# Antibody variants against trans-2,3-dihydro-3-hydroxyanthranilate isomerase

The target is trans-2,3-dihydro-3-hydroxyanthranilate isomerase from Actinomycetota.

Target sequence: MRVDIAWWDLDGTSATIDALRTHLRDGAAGPWAEVPGLRLKFWMADRDRNRWGAVMLWENDRPAELPPNLAAGLIGHPPNHRMSFEIEATVEGRYSHPGLDGLGPALET

Starting antibody Fv, numbered sequentially along each chain: VH: QITLKESGPTLVKPTQTLTLTCTVSGFSLTKYYVNWIRQPPGKALEWLGVIYFLGLTDYNAAFMSRLTITKDNSKNQVVLTMNNMDPVDTATYYCARTSPDIVSLDFDYWGQGTLVTVSS VL: DIQMTQSPSSLSASVGDRVTITCKASQDISNYLAWYQQKPGKAPKLLIYDARARYTGVPDRFSGSGYGTDFTFTISSLQPEDIATYFCQQTGGTTKTFGQGTKLEIK

Predicted complex (target, then binder):
Amino acid sequence: MRVDIAWWDLDGTSATIDALRTHLRDGAAGPWAEVPGLRLKFWMADRDRNRWGAVMLWENDRPAELPPNLAAGLIGHPPNHRMSFEIEATVEGRYSHPGLDGLGPALET
Amino acid sequence: QITLKESGPTLVKPTQTLTLTCTVSGFSLTKYYVNWIRQPPGKALEWLGVIYFLGLTDYNAAFMSRLTITKDNSKNQVVLTMNNMDPVDTATYYCARTSPDIVSLDFDYWGQGTLVTVSS
Amino acid sequence: DIQMTQSPSSLSASVGDRVTITCKASQDISNYLAWYQQKPGKAPKLLIYDARARYTGVPDRFSGSGYGTDFTFTISSLQPEDIATYFCQQTGGTTKTFGQGTKLEIK
Repeated sequence: MRVDIAWWDLDGTSATIDALRTHLRDGAAGPWAEVPGLRLKFWMADRDRNRWGAVMLWENDRPAELPPNLAAGLIGHPPNHRMSFEIEATVEGRYSHPGLDGLGPALET
Repeated sequence: QITLKESGPTLVKPTQTLTLTCTVSGFSLTKYYVNWIRQPPGKALEWLGVIYFLGLTDYNAAFMSRLTITKDNSKNQVVLTMNNMDPVDTATYYCARTSPDIVSLDFDYWGQGTLVTVSS
Repeated sequence: DIQMTQSPSSLSASVGDRVTITCKASQDISNYLAWYQQKPGKAPKLLIYDARARYTGVPDRFSGSGYGTDFTFTISSLQPEDIATYFCQQTGGTTKTFGQGTKLEIK
């Protein structure tokens, strides 16, 4: 298993956290559910540092073909920070509950 | 089908400006980055620069003083302009698409390349 | 800029042989390394991305490994159609850099 971590510093761009959140609400997350081998993707923001990013947990290596990244399109360049790691171990917490899917300010109405 | 094709002059005199056009098909320049890469005869490939979705660019520092990349999304064209050509700039010039993954940034489709010779 | 040192510069092998090519990066690039095949007079083709992942339609005999600075590309059983130049590329930096290439010939 691998984890990819990527984020932008939004300072100096026309993109805002609120706009990026709205695009997730409008369905930008949906195509990622169909990606083979993607175990989990979550989006993250830091308003104090004005950052937007995501974490992707892969069963194996990522597939060669992925959905277009709408955040990259709105921001206009690739993430300033990109990291990839092999996962050495996992543990599932007690809060693995079906009702936790689709939560967070971007996906809640 | 995805294609990229380089076009422009094959012979340029020293000090002249080179202009090459990359014409793309099968994908949108609003969703993919396009790069320019060159290969001098018998030497390694050299990345020249990239143009992003909204027209922002990054250039190889070794060339940035004489290099401009522009695009026209409606014409599916990416244009390389390189000033003050010298015989050492003789190379095959390629355009290539960055893969859809914004993490690895590898080049998944390349044009066939065009040889540009710089000589008197 | 991140320097890529590729070896060997040329290689001659027989059909069915295992072929190994290496690339070394001058600094840590995580797994942000690609391998390309370029046949004479043709455009480069992406074979391996993220150091070890095979691109769509790439035969299983092609593989990659490595992390950090040391990377290996392997053809497990050489085929006649594998005559080409192979080169690595790092994508960890803003400026993309390439290995010098390995010209592969079949005896």

All structures and outcomes described here are model predictions, and none comes from an experiment.

## 1. Heavy Ile102 and light Thr91

With leucine in place of heavy Ile102 and glutamate in place of light Thr91, the variant is level with the starting design, which remains the parent sequence. Isoleucine lies against target Trp8, Asn69, Ala72 and Pro79, whereas leucine keeps only Asn69. Light residue 91 still hydrogen-bonds to target Arg82 through its backbone, which may explain the tolerance of a different side chain.

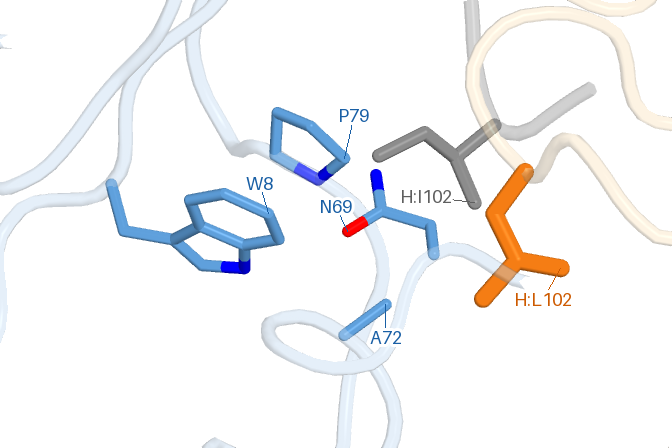
Leucine (orange) in place of heavy Ile102 (gray), with target Trp8, Asn69, Ala72 and Pro79 (blue). The close-ups each come from a single predicted structure, whose polar contacts are dashed; the text goes by what most predictions agree on, which may be fewer bonds.

## 2. Heavy Tyr52 and light Thr56

Glutamine in place of heavy Tyr52, with tryptophan in place of light Thr56, is strongly disfavored by the calculation. In the parent, the tyrosine rests on target His77 and Pro78, while the threonine only grazes target Ala64. The variant cannot be placed reliably. Lost ring packing is a plausible cause, although the bulky tryptophan may contribute.

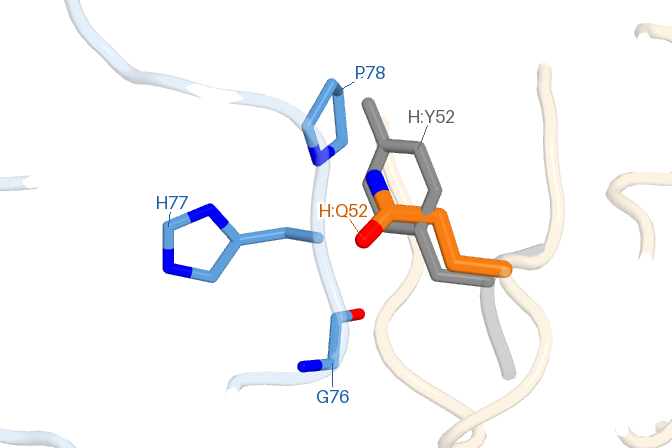
Glutamine in place of heavy Tyr52, overlaid on the parent pose, with target Gly76, His77 and Pro78.

## 3. Heavy Ser99 and light Arg52

Aspartate in place of heavy Ser99 and tyrosine in place of light Arg52 are together predicted to be tolerated. The arginine's salt bridges to target Asp61 and Glu86 disappear, but so does its proximity to the like-charged target Arg2, perhaps in compensation. The pose shifts, leaving the tyrosine brushing target Asp61 and Arg62 and the aspartate without a steady partner.

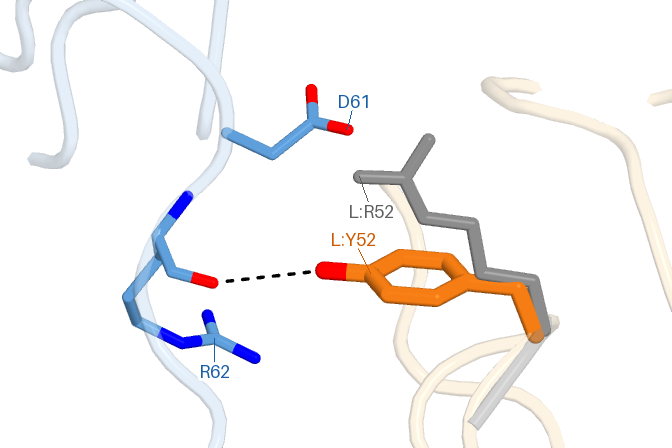
Tyrosine in place of light Arg52, with the parent overlaid on the new pose, beside target Asp61 and Arg62.

## 4. Heavy Val103

Serine in place of heavy Val103 leaves the prediction essentially unchanged. The valine's backbone hydrogen bond to target Arg82 gives way to a hydrogen bond with target Arg62 and contact with Asp4. Neighboring heavy Ile102 trades target Asn69 and Ala72 for Ala6 and Met56, so gains and losses appear to balance.

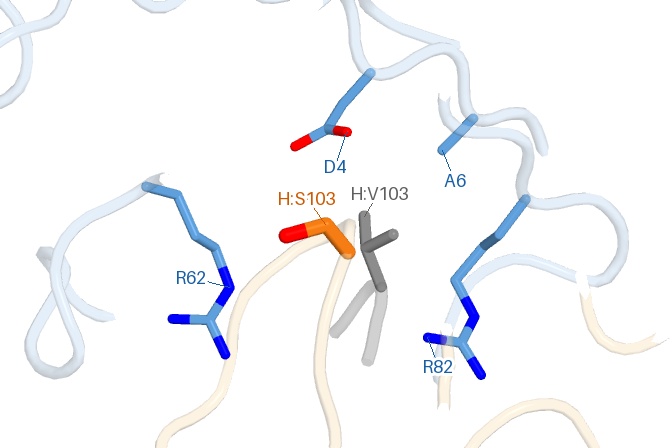
Serine in place of heavy Val103, with target Asp4, Ala6, Arg62 and Arg82.

## 5. Heavy Tyr52 and light Thr56

A variant with lysine in place of heavy Tyr52 and valine in place of light Thr56 comes out far behind in the prediction. No dependable arrangement of the complex emerges. Like glutamine, lysine lacks a ring to lay against target His77 and Pro78. This suggests that the tyrosine matters, though both variants also remove light Thr56.

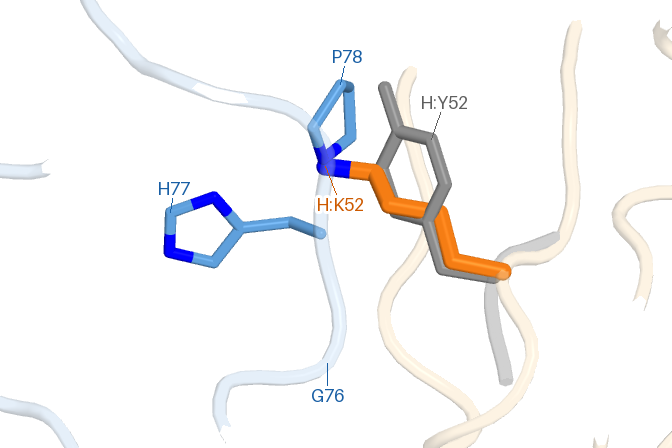
Lysine in place of heavy Tyr52, overlaid on the parent pose, with target Gly76, His77 and Pro78.

## 6. Heavy Val103 and light Tyr32

With aspartate in place of heavy Val103 and glutamate in place of light Tyr32, the modelled interface deteriorates. The parent's tyrosine covers target Arg82, Met83 and Ser84 and hydrogen-bonds to the Met83 backbone. The new contacts are uncertain, but losing that ring or bringing a carboxylate near target Asp4 could each be costly.

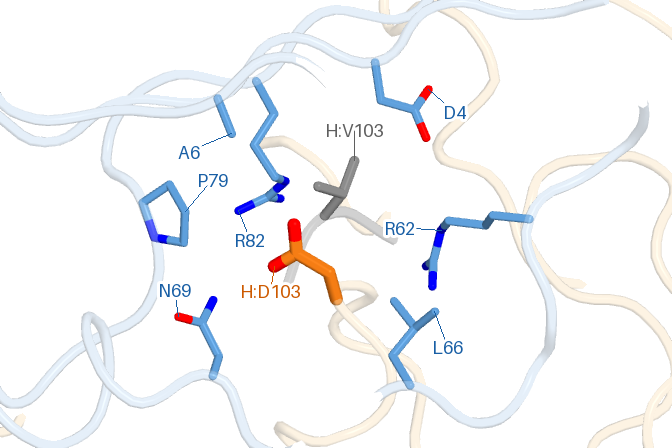
Aspartate in place of heavy Val103, with target residues including Asp4, Arg62 and Arg82.

## 7. Light Ser30 and Tyr49

Isoleucine in place of light Ser30, combined with arginine in place of light Tyr49, is inferior by the score. In the parent, the serine hydrogen-bonds to the backbone of target Ser84, and the framework tyrosine lies along target Arg62, Pro63 and Ala64, bonding to their backbone. The variant's pose is unresolved. Either replacement may be responsible, since isoleucine has no hydroxyl and arginine could repel target Arg62.

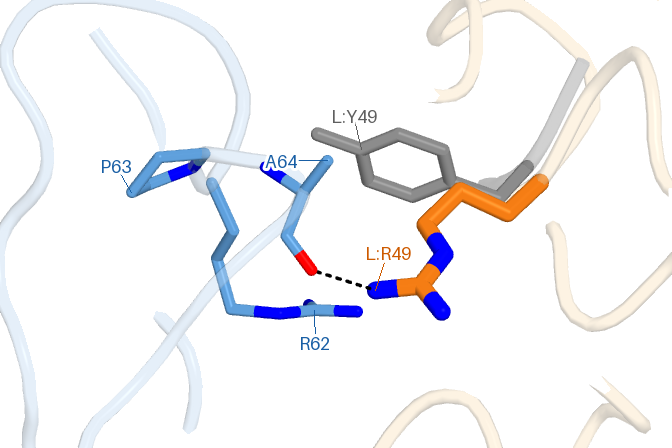
Arginine in place of light Tyr49, with target Arg62, Pro63 and Ala64.

## 8. Light Asn31

Glutamate in place of light Asn31 is predicted to be damaging. This CDR-L1 asparagine sits against target Arg2, so an acidic side chain might seem suitable. The variant yields no trustworthy pose, however, and the contacts do not explain the result.

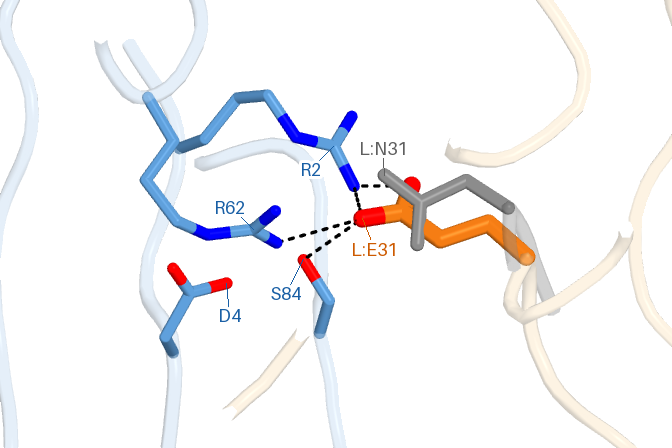
Glutamate in place of light Asn31, with target Arg2, Asp4, Arg62 and Ser84.

## 9. Heavy Phe53 and Ile102

With leucine in place of heavy Phe53 and serine in place of heavy Ile102, the modelled interface improves. Phenylalanine contacts target Ala72 and Gly73, whereas leucine meets Gly73 and Gly76 and forms a backbone-to-backbone hydrogen bond with the latter. The serine gives up isoleucine's largely nonpolar contacts to lie against target Arg62.

Heavy Asp101 also leaves target Arg62 and Leu66, sacrificing a salt bridge, for Pro68 and the backbone of Asn69. Smaller side chains may let both loops settle against the target's main chain, but neither replacement can be credited alone. Both enter the parent sequence.

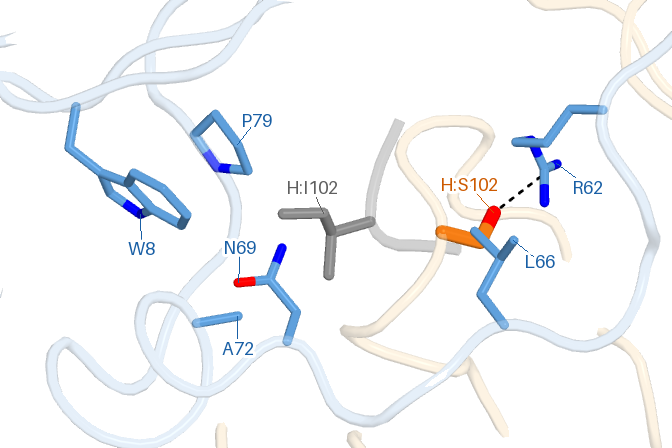
Serine in place of heavy Ile102, with target residues including Trp8, Arg62, Asn69 and Pro79.

## 10. Heavy Tyr52 and Val103

Alanine in place of heavy Tyr52 and tryptophan in place of heavy Val103 make the variant far inferior by the score. It has no well-defined position on the target. Alanine is probably too small to replace the ring against target His77 and Pro78, and tryptophan may overfill the space that valine occupies beside target Arg82.

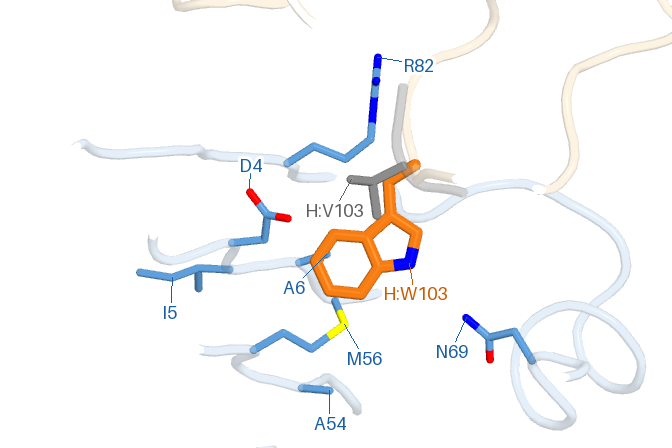
Tryptophan in place of heavy Val103, overlaid on the parent pose, with target residues including Asp4, Ala6, Met56 and Arg82.

## 11. Heavy Pro100 and light Asp50

Valine in place of heavy Pro100, with glutamine in place of light Asp50, comes out about even, and the parent sequence is retained. Valine rests on target Ala72, which proline only skims. Glutamine exchanges the aspartate's salt bridge to target Arg62 for a hydrogen bond, while heavy Ser104 loses its bond to that arginine. A neutral polar residue thus seems acceptable at light position 50, at least in this pairing.

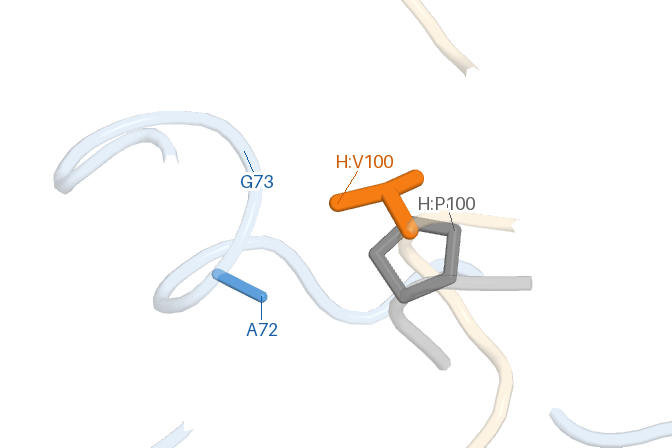
Valine in place of heavy Pro100, with target Ala72 and Gly73.

## 12. Heavy Val103

Isoleucine in place of heavy Val103 is favored by the calculation and joins the parent sequence. It preserves valine's packing and backbone hydrogen bond with target Arg82, and also reaches target Asp4. Serine reaches Asp4 too, but loses the Arg82 bond. The advantage therefore probably comes from extending a branched, nonpolar side chain without disturbing this CDR-H3 anchor.

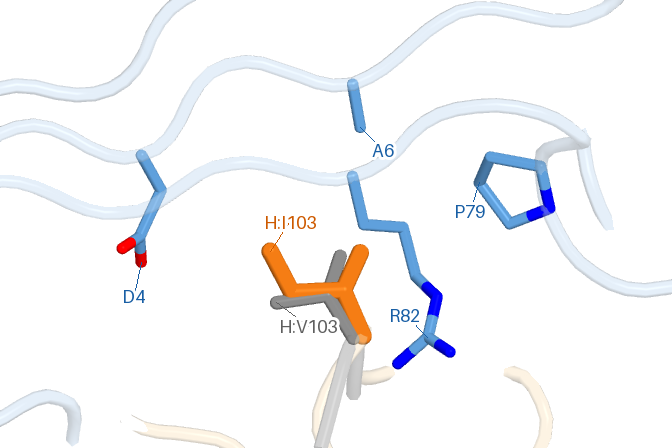
Isoleucine in place of heavy Val103, with target Asp4, Ala6, Pro79 and Arg82.

## 13. Heavy Asp101 and light Gly93

With tyrosine in place of heavy Asp101 and alanine in place of light Gly93, the modelled interface deteriorates sharply. Tyrosine stays against target Pro68 but lacks the aspartate's hydrogen bond to the Asn69 backbone. Bonds from heavy Ser104 to target Arg62 and from light Ser30 to target Ser84 also vanish. Light residue 93 has no stable target contact in either form, although removing glycine could restrict its loop.

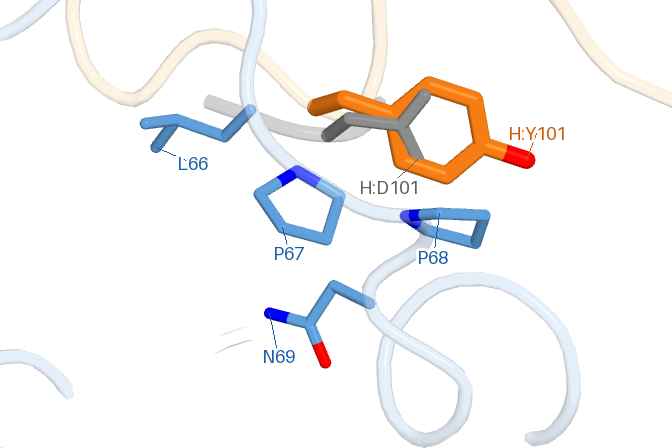
Tyrosine in place of heavy Asp101, with target Leu66, Pro67, Pro68 and Asn69.

## 14. Light Asp50 and Arg52

Tyrosine in place of both light Asp50 and light Arg52 is predicted to be severely damaging. The rings contact target Arg62 and Asp61, and light Tyr52 bonds to the Arg62 backbone, but the salt bridges to target Asp61, Arg62 and Glu86 are gone. Heavy Ser104 and light Tyr49 also lose hydrogen bonds to Arg62. Since variant 3 tolerates light Tyr52, the likelier cause is the ring at position 50 or the loss of both charges together.

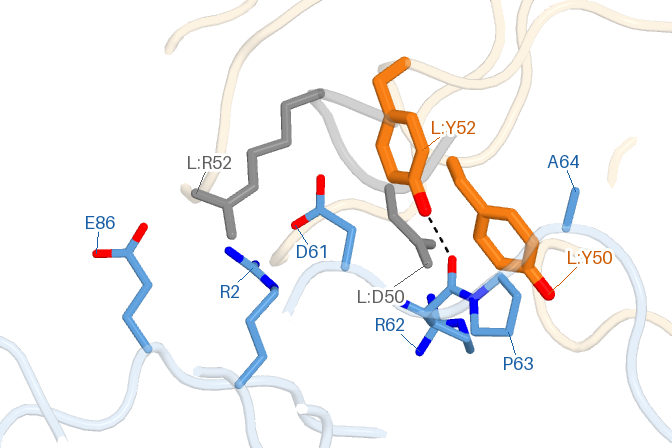
Tyrosines in place of light Asp50 and Arg52, with target residues including Asp61, Arg62 and Glu86.

## 15. Light Ala53

Histidine in place of light Ala53 comes out behind in the prediction. It hydrogen-bonds to target Asp61, which alanine simply rests against. Elsewhere, heavy Ile103 trades its packing on target Asp4 and Arg82 for Leu66, and heavy Ser104 loses its bond to target Arg62. The larger side chain appears to gain a local bond at the expense of the CDR-H3 fit.

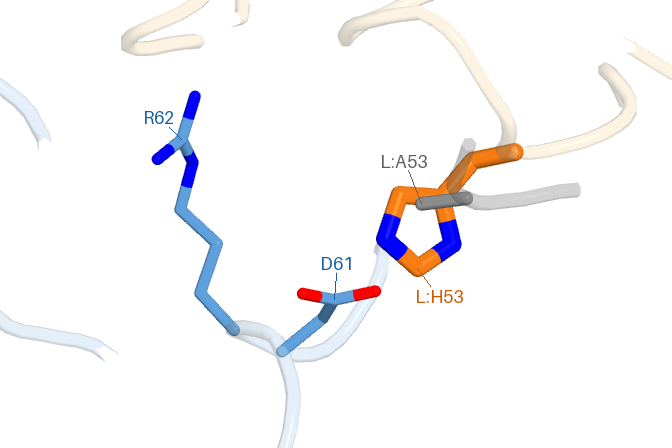
Histidine in place of light Ala53, with target Asp61 and Arg62.

## 16. Light Ser30 and Tyr32

Glutamine in place of light Ser30, with phenylalanine in place of light Tyr32, is superior by the score, and both replacements are kept. Glutamine retains serine's hydrogen bond to the backbone of target Ser84, adds one to that of Arg82 and lies against Met83. Phenylalanine loses tyrosine's hydrogen bond but still covers target Arg82 and Met83. Glutamine's longer reach may outweigh the missing hydroxyl, though no variant separates the two effects.

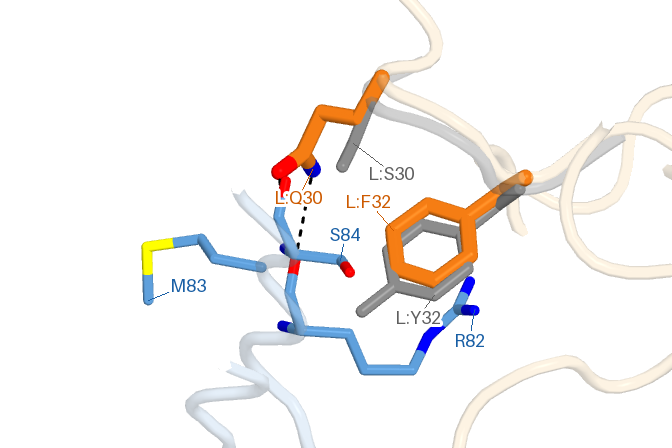
Glutamine in place of light Ser30 and phenylalanine in place of light Tyr32, with target Arg82, Met83 and Ser84.

## What the predictions favor

Variant 16 is the best overall and comes out far ahead of the starting design, with a confidently predicted interface. It carries heavy Leu53, Ser102 and Ile103, and light Gln30 and Phe32.

Final sequence: VH: QITLKESGPTLVKPTQTLTLTCTVSGFSLTKYYVNWIRQPPGKALEWLGVIYLLGLTDYNAAFMSRLTITKDNSKNQVVLTMNNMDPVDTATYYCARTSPDSISLDFDYWGQGTLVTVSS VL: DIQMTQSPSSLSASVGDRVTITCKASQDIQNFLAWYQQKPGKAPKLLIYDARARYTGVPDRFSGSGYGTDFTFTISSLQPEDIATYFCQQTGGTTKTFGQGTKLEIK

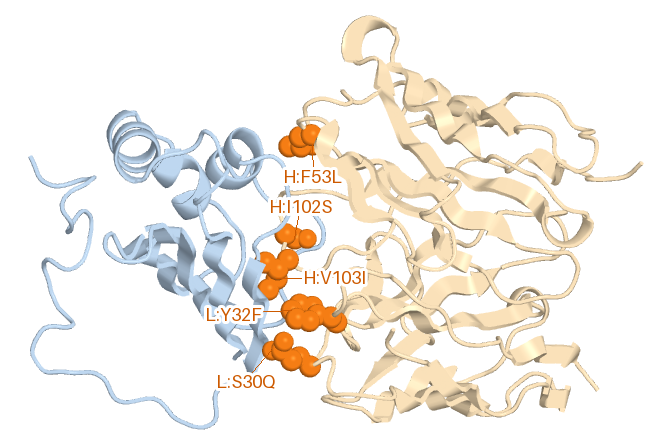
The final complex, with the target pale blue, the binder pale orange and side chains that differ from the start as orange spheres.

On the heavy chain, the predictions favor keeping the rings of Tyr33 and Tyr52 against target His77 and Pro78, although Tyr33 is never varied. They prefer leucine at 53 paired with serine at 102, with Asp101 bonding to the backbone of target Asn69. The clearest single preference is a medium-sized, branched nonpolar residue, isoleucine, at heavy 103 beside target Asp4 and Arg82.

On the light chain, they favor a long, neutral polar side chain at 30 together with an aromatic ring at 32, along the target strand from Arg82 to Ser84. The target loop from Asp61 to Ala64 is matched by light Tyr49, a small residue at 53 and an acid or amide at 50 facing target Arg62.

The calculations argue against glutamate at light 31, histidine at light 53 and paired tyrosines at light 50 and 52. Evidence from double replacements also discourages removing the rings at heavy 52, light 32 and light 49, or adding large ones at heavy 101 and 103. Overall, they favor modest changes in size that preserve aromatic packing and hydrogen bonds to the target's backbone.